# Shaping a minibinder against a Bacillota virulence factor

Our target is a virulence factor from the bacterial phylum Bacillota, and the chain we work with may be a single domain of it.

Here is the target sequence: MENNGQVPIIAERDRYRKQLTFDIDTKTLEIYYPKANWRHGYDDIRGFLKREGFEWCEGTVYVSKKPLESYEVTKIVRDLVKRYPWLNKCMRDCRQANIGRQHSLNYIFSKNAKVPTREELNASKDPHSAKKRSTGLKKKTPDQMKLHNFFEMNVMER

And here is our starting design, a 64-residue minibinder: NSELNDRQYDEIIAFVMANPSLQDAYLDLMEEFYGAGGDDASYEEISAFYERMMAELERLAAAQ

Co-folded model of the target and the binder:
């Protein structure tokens, strides 16, 4: 229970800044989006939600600028799907959540931690250092999970 | 080609995420381009648009 269960102000129980998340299947989006550049279907969602008072955060995460009731978010999403019916074909999951109290955990991460670079690890195993330093090719990192733009996030779910 | 368009788009998104004050400008520019027939644009036309958009977003960031 988020609140203590008392009912002095009913609106406060359900009135929070709301987080909306969309998990869109890029394969079906590509099939059903009505225009040539299907990646701009994400921009349709962003523009719609901006007009409805949401901030675009990361990837497919949006947060309302003001507290809302859950039913208001439900109406906004229904209006979104009415405006863009192709969303019925590509939405794997859509969720809202209340944004409660937030606490920073930045204090846990120490800039003074002794962590070797990838190059330092490789140098201790293989002294052929000149090849690594001079190549225009980066050592292949796997997909960078930090790169959160919606293209890469959606592709990874495949 | 489409790979270039994808790379340019990813760079723009990353820049906008790093500069949240630019989100409205980004959305306005996208709406303007695609509202003016950009949906039928060639890969080359899209690339030219992304170059202009990135330049404008960088200019706005510098003016902040």
């Amino acid at each position: 229970m988020e609140n203590n269960g008392q009912v002095p102000i009913i609106a406060e129980r359900d009135r929070y800044r709301k987080q909306l998340t969309f998990d869109i299947d890029t394969k079906t989006l590509e099939i059903y989006y009505p225009k040539a550049n299907w990646r701009h279907g994400y921009d349709d969602i962003r523009g719609f939600l901006k007009r409805e008072g949401f901030e675009w955060c990361e990837g497919t995460v949006y947060v309302s600028k003001k507290p809302l009731e859950s039913y208001e978010v439900t109406k906004i999403v229904r209006d979104l799907v009415k405006r863009y019916p192709w969303l019925n074909k590509c939405m794997r999951d859509c969720r809202q959540a209340n944004i409660g109290r937030q606490h920073s955990l930045n204090y846990i991460f120490s800039k003074n931690a002794k962590v070797p670079t990838r190059e330092e690890l490789n140098a201790s195993k293989d002294p052929h250092s000149a090849k690594k330093r001079s190549t225009g090719l980066k050592k292949k990192t796997p997909d960078q999970m930090k790169l959160h733009n919606f293209f890469e996030m959606n592709v990874m779910e495949r | 080609n489409s790979e270039l368009n994808d790379r340019q788009y990813d760079e723009i998104i990353a820049f906008v995420m790093a500069n949240p004050s630019l989100q409205d400008a980004y959305l306005d520019l996208m709406e303007e381009f695609y509202g003016a027939g950009g949906d039928d644009a060639s890969y080359e036309e899209i690339s030219a648009f992304y170059e202009r958009m990135m330049a404008e977003l960088e200019r706005l960031a510098a003016a902040q």

The site on the target has three parts. A loop carries Y33, K35, A36 and N37. A helical stretch presents R39, H40, Y42, D43, D44, R46, K50 and R51. Then comes a strand with W56, C57 and E58, leading into G59.

Every structure we discuss and every effect on binding comes from computation, with no experiment behind it. We compare each mutant with the current lead, meaning the best design so far.

## 1. Q23I, D24N and D39E

We begin with Q23I, D24N and D39E, and computed binding goes down. Positions 23 and 24 sit in the binder's second helix, and 39 in a loop. Neither this mutant nor the starting design can be placed reliably on the target, so contacts offer no explanation. We keep the starting design.

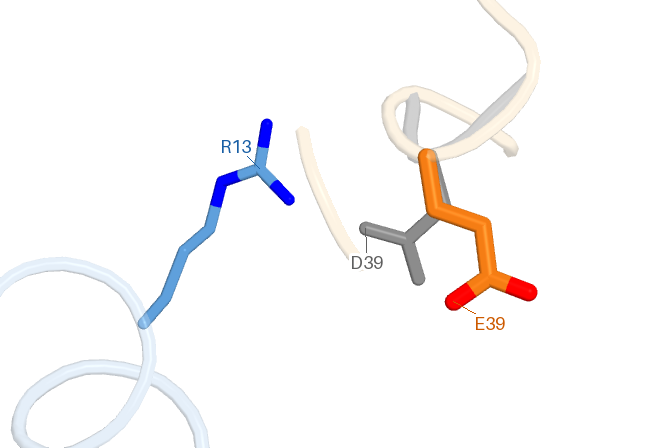
Binder mutation D39E with target R13, showing the old side chain in gray, the new one in orange and the target in blue. Each close-up shows one of several predicted models, with close polar atoms joined by dashes; only those that persist from model to model count as bonds in the text.

## 2. D39I

With D39I alone, computed binding goes up. The binder now has a credible pose, in which I39 rests against target Y33, K35 and H40, and its backbone hydrogen-bonds to the backbone of target A36 and N37. A branched, nonpolar side chain plausibly helps the two loops settle together. This becomes the current lead.

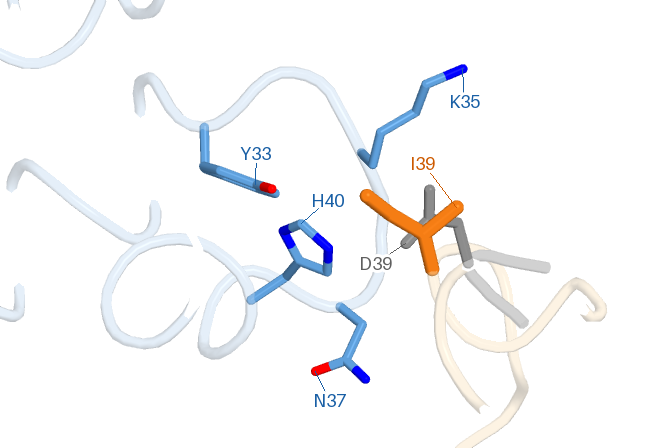
Binder mutation D39I with target Y33, K35, N37 and H40.

## 3. M17I and Y34F

Combining M17I and Y34F gives a far poorer predicted binder, with no reliable pose. In the current lead, M17 on the first helix lies against target W56 and E58, while Y34 on the second touches target H40 and hydrogen-bonds to D43. Phenylalanine lacks tyrosine's hydroxyl, and isoleucine is shorter and stiffer than methionine, so either mutation could be responsible.

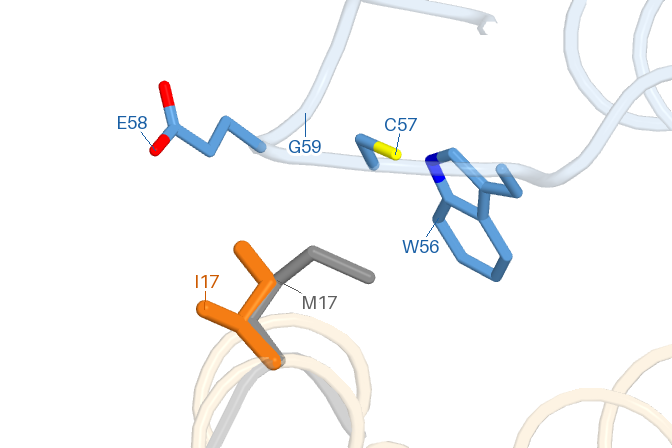
Binder mutation M17I with target W56, C57, E58 and G59.

## 4. Y34R and I39D

The mutant carrying Y34R and I39D comes out ahead in the prediction and becomes the current lead. Binder R34 gives up the tyrosine's bond to target D43, but forms a salt bridge with D44 and hydrogen-bonds to Y33 and the backbone of H40. Binder D39 trades the isoleucine's loop pairing for a salt bridge with target K35 and a hydrogen bond to H40. The pose shifts too, bringing binder D6, Y9 and M30 into new interactions with target R39, D43 and H40, respectively.

Notice that I39D restores the original residue. Only Y34R now separates us from the start, so the predicted gain over the starting design belongs to the arginine.

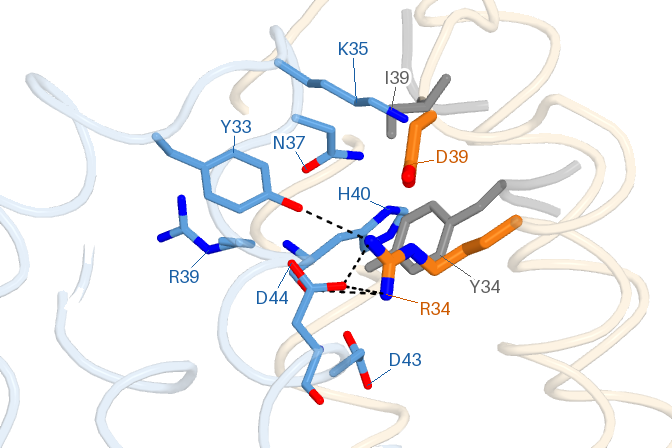
Binder mutations Y34R and I39D with target residues including Y33, K35, H40 and D44.

## 5. I13Y, A14I and R34Y

Next come I13Y, A14I and R34Y, and computed binding goes down sharply. No dependable pose remains. In the first helix, binder I13 had touched target W56, while A14 had no lasting partner. Extra bulk there may interfere, but removing the arginine that pairs with target D44 could be enough by itself.

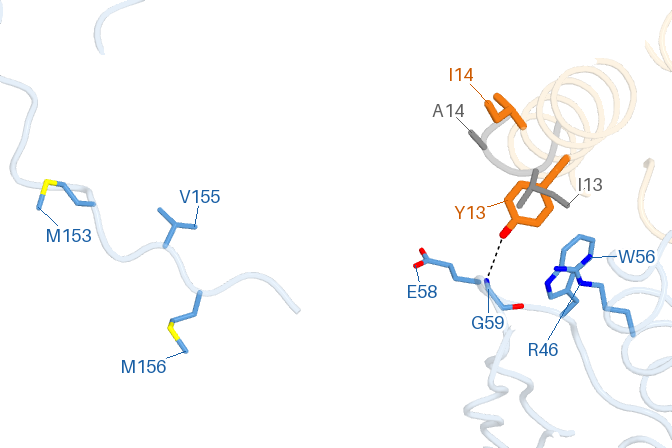
Binder mutations I13Y and A14I with target residues including R46, W56 and E58.

## 6. A14V and Y26G

A14V with Y26G falls far behind in the prediction, and the binder's placement becomes uncertain. In the current lead, Y26 on the second helix hydrogen-bonds to target D43 and leans on W56. Glycine removes that whole side chain and tends to destabilize helices. That makes Y26G the likelier cause, though the two mutations arrive together.

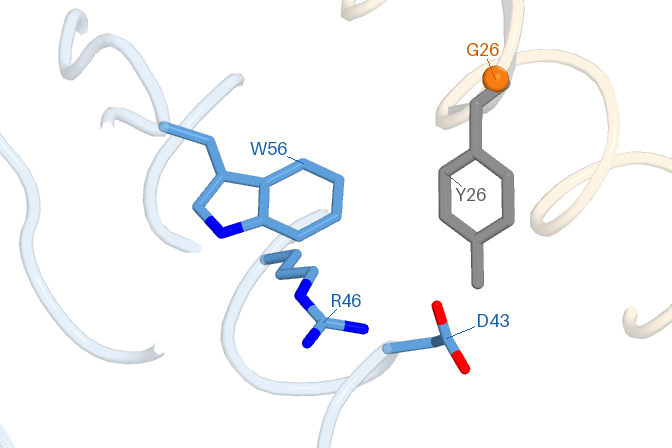
Binder mutation Y26G with target D43, R46 and W56.

## 7. A14V and E31R

Pair A14V with E31R, and computed binding stays about level, so we keep the current lead. Binder V14 makes no persistent contact, which supports our suspicion of Y26G in the previous mutant. On the second helix, E31 loses its salt bridge with target R51, and the new arginine sits near the like-charged target K50. We might expect a penalty, and the contacts don't tell us why none appears.

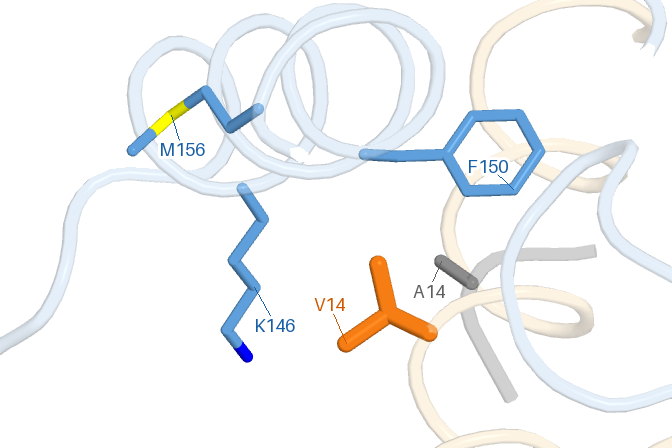
Binder mutation A14V with target K146, F150 and M156.

## 8. M17Q

M17Q leaves computed binding essentially unchanged and is not carried forward. Glutamine lies against target W56 and E58 just as methionine does. Both side chains are unbranched and similar in length, so shape may matter more here than polarity.

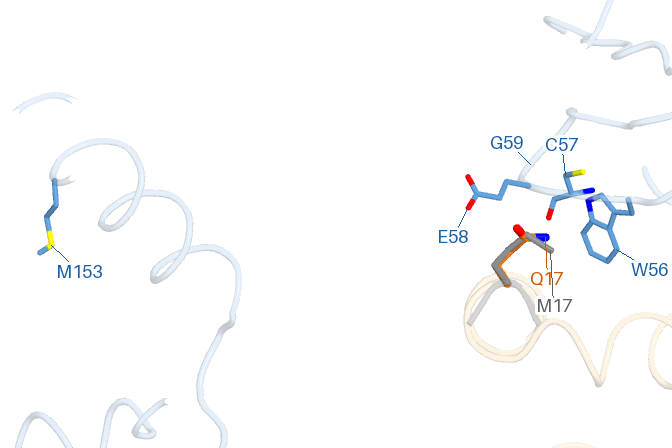
Binder mutation M17Q with target residues including W56 and E58.

## 9. Y26F, R34Y and D39E

Y26F, R34Y and D39E together make a much poorer predicted binder, one without a settled pose. Binder position 26 loses the hydroxyl that bonds to target D43, and position 34 loses the charge that pairs with target D44. Position 39 stays acidic but lengthens, which may disturb its fit with target K35 and H40. We cannot separate these effects.

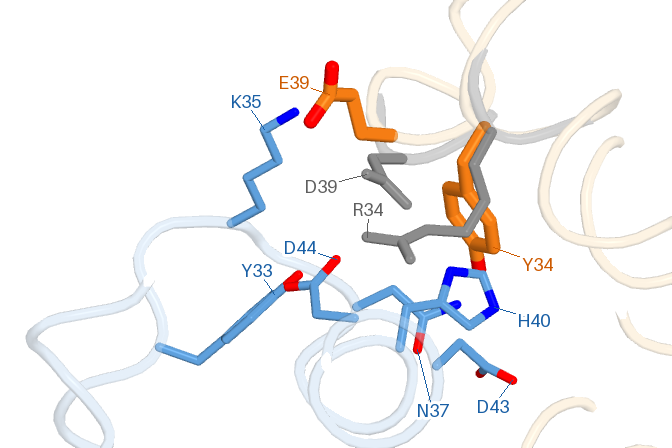
Binder mutations R34Y and D39E with target residues including K35, H40, D43 and D44.

## 10. M30L and A61L

With M30L and A61L, computed binding goes up, and both mutations join the current lead. On the second helix, L30 covers target H40 and D43 as methionine did, perhaps benefiting from being less flexible. L61, on the third helix, has no regular target contact and might support the binder's own fold. Either could account for the gain, which comes even though binder D39 loses its hydrogen bond to target H40.

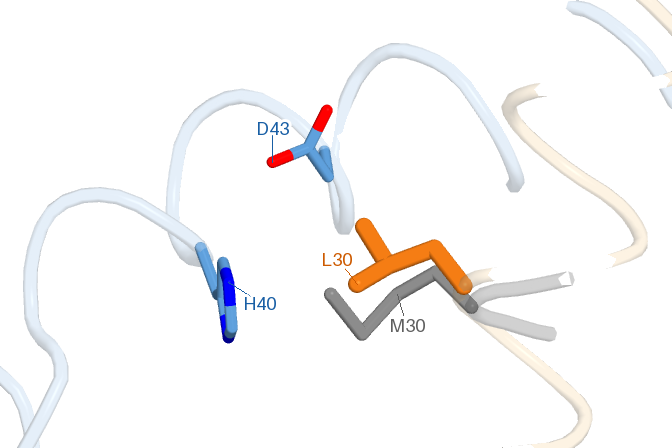
Binder mutation M30L with target H40 and D43.

## 11. Y9L and M17I

Y9L plus M17I comes out far behind in the prediction, with no trustworthy pose. Consider what Y9 does from the binder's first helix: it nestles against target R39, H40 and D43 and hydrogen-bonds to D43 and R46. Leucine has neither the flat ring nor the hydroxyl. Still, M17I, beside target W56, also featured in mutant 3 and may share the blame.

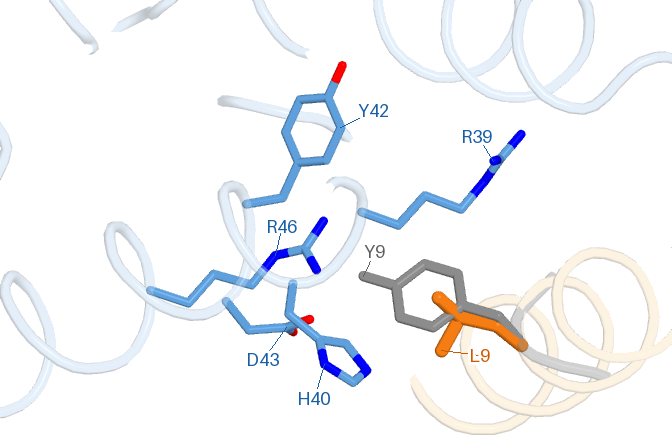
Binder mutation Y9L with target R39, H40, Y42, D43 and R46.

## 12. D6E, D10M and L27F

Now we take D6E, D10M and L27F, and computed binding goes down steeply. On the first helix, E6 keeps the salt bridge to target R39 and adds one to R158, while M10 loses the aspartate's faint contact with R39. On the second, F27 extends beyond leucine's partner, target R46, to reach K50 and W56.

The pose moves: binder F33 meets target H40 and the backbone of binder D39 pairs with the target loop, but binder Y9 leaves H40. The added contacts may come at the cost of a better overall fit.

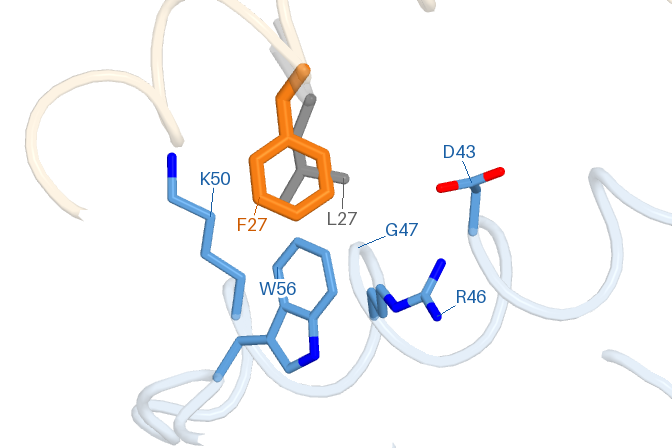
Binder mutation L27F with target residues including R46, K50 and W56.

## 13. D6E and R34N

D6E with R34N is a far poorer predicted binder. Binder E6 preserves the salt bridge with target R39. N34, however, only grazes target H40, and the links to target Y33 and D44 are gone. Asparagine probably lacks both the reach and the charge for this spot, although we cannot rule out a cost from D6E.

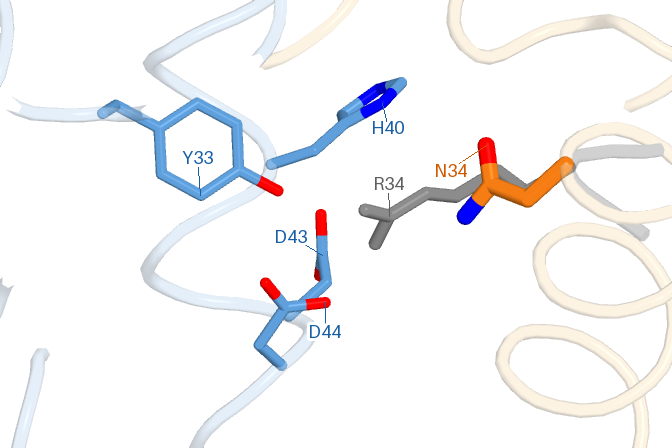
Binder mutation R34N with target Y33, H40, D43 and D44.

## 14. L30V

L30V alone sends computed binding a long way down. Valine still touches target D43 but no longer reaches H40, and binder Y9 loses its hold on both. New contacts from binder D39 and I46 to target N37 do not compensate. A side chain just one carbon smaller, and branched closer to the backbone, seems to unsettle the center of the interface.

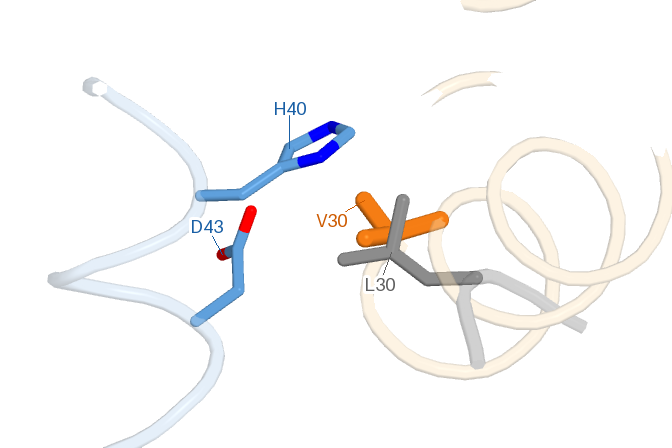
Binder mutation L30V with target H40 and D43.

## 15. Y9T and M17K

Y9T and M17K put the design far behind in the prediction and leave its position unresolved. Threonine has a hydroxyl, but is probably too short to reproduce the bonds from binder Y9 to target D43 and R46. Lysine brings a charge where binder M17 meets target W56, which could also contribute.

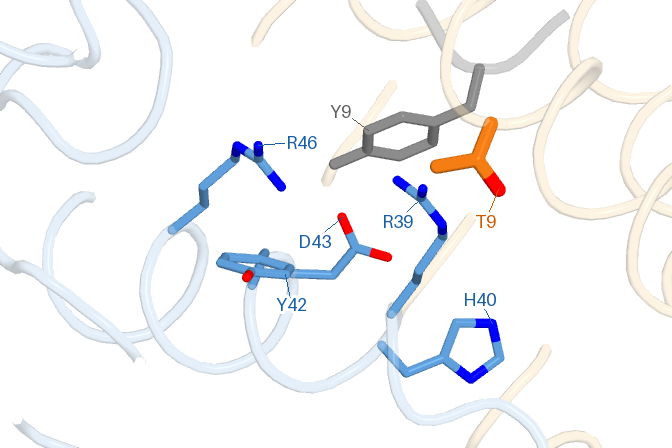
Binder mutation Y9T with target R39, H40, Y42, D43 and R46.

## 16. D28S, L29K and I46L

D28S, L29K and I46L give a better predicted binder, and all three enter the current lead. On the third helix, L46 sits against target N37, which isoleucine only brushed. On the second, S28 gives up a salt bridge with target K50, and position 29 has no consistent contact before or after. Leucine's closer fit is a plausible source of the gain, but effects on the binder's fold are possible too.

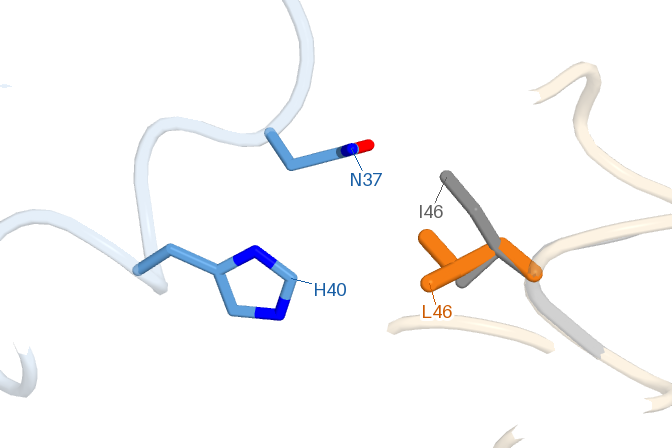
Binder mutation I46L with target N37 and H40.

## 17. N1W, I13R and D24Y

With N1W, I13R and D24Y, computed binding goes down heavily. The binder's first residue has no stable partner in either form. R13 lies against target W56 but puts a positive charge near target R46, where isoleucine made only light contact. Y24 touches target K50 without aspartate's salt bridge.

The binder also shifts, gaining backbone bonds to the target loop while D6 and Y9 lose their packing against target R39 and H40, respectively. Poorer charge matching is a reasonable explanation.

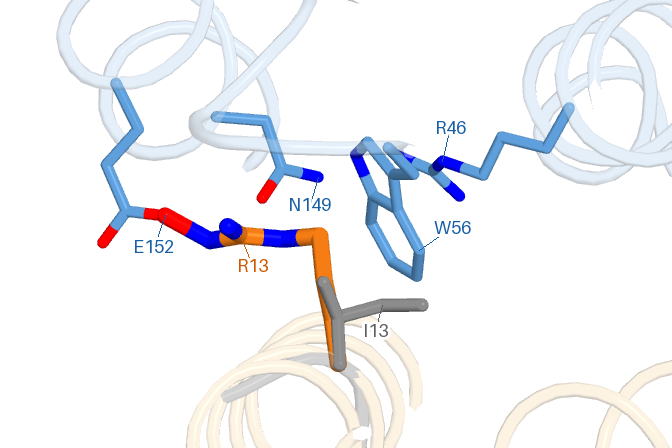
Binder mutation I13R with target R46, W56, N149 and E152.

## 18. L27E and R34W

L27E with R34W makes a much poorer predicted binder that cannot be placed with confidence. Binder L27 had rested against target R46, and any attraction glutamate might offer there fails to rescue this mutant. Tryptophan at 34 is bulky and neutral, so it cannot replace the salt bridge to target D44. Both mutations may contribute.

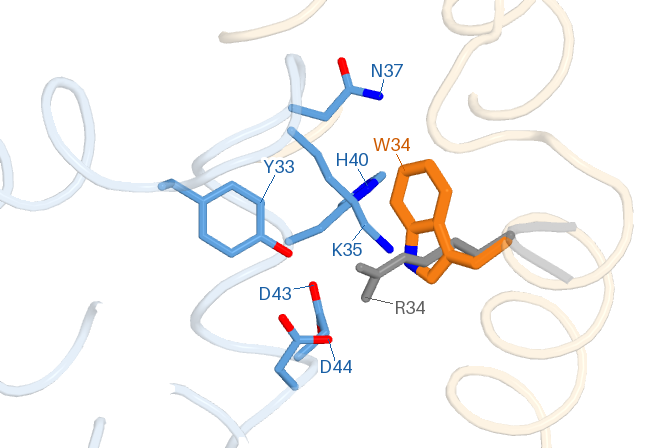
Binder mutation R34W with target residues including Y33, H40 and D44.

## What this target wants from a binder

Our best design is mutant 16, a far better predicted binder than the start, with a confidently modelled interface. It carries D28S, L29K, M30L, Y34R, I46L and A61L.

Here is its sequence: NSELNDRQYDEIIAFVMANPSLQDAYLSKLEEFRGAGGDDASYEELSAFYERMMAELERLLAAQ

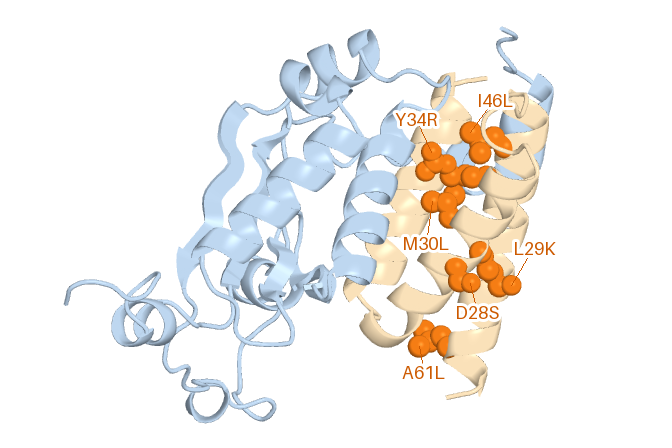
The whole final complex, with the target in pale blue, the binder in pale orange and side chains that differ from the start as orange spheres.

The predictions favor a binder that closely surrounds target H40 and D43. The clearest evidence is for arginine at binder position 34, long and positive enough to pair with target D44, and for leucine over valine at 30. Tyrosines at 9 and 26 supply both ring packing and hydrogen bonds to target D43, although we only see them replaced alongside other mutations.

Around that center, the favored design meets positive charges with acids: binder D6 and D10 face target R39, D24 faces K50, E31 faces R51, and D39 faces K35. Some outer salt bridges appear dispensable, as binder positions 28 and 31 suggest. Binder V16, M17 and Q23 cover target W56, with glutamine serving about equally well at 17. Binder L27 and L46 add nonpolar packing against target R46 and N37, and binder Y50 hydrogen-bonds to target H40.

As for what to avoid, the predictions argue against shortening binder position 30 or replacing R34 and, more tentatively, against losing either central tyrosine, placing isoleucine at 17 or putting a positive charge at 13. Extra contacts at the edges do not appear to pay when they come with binder Y9 pulling away from target H40.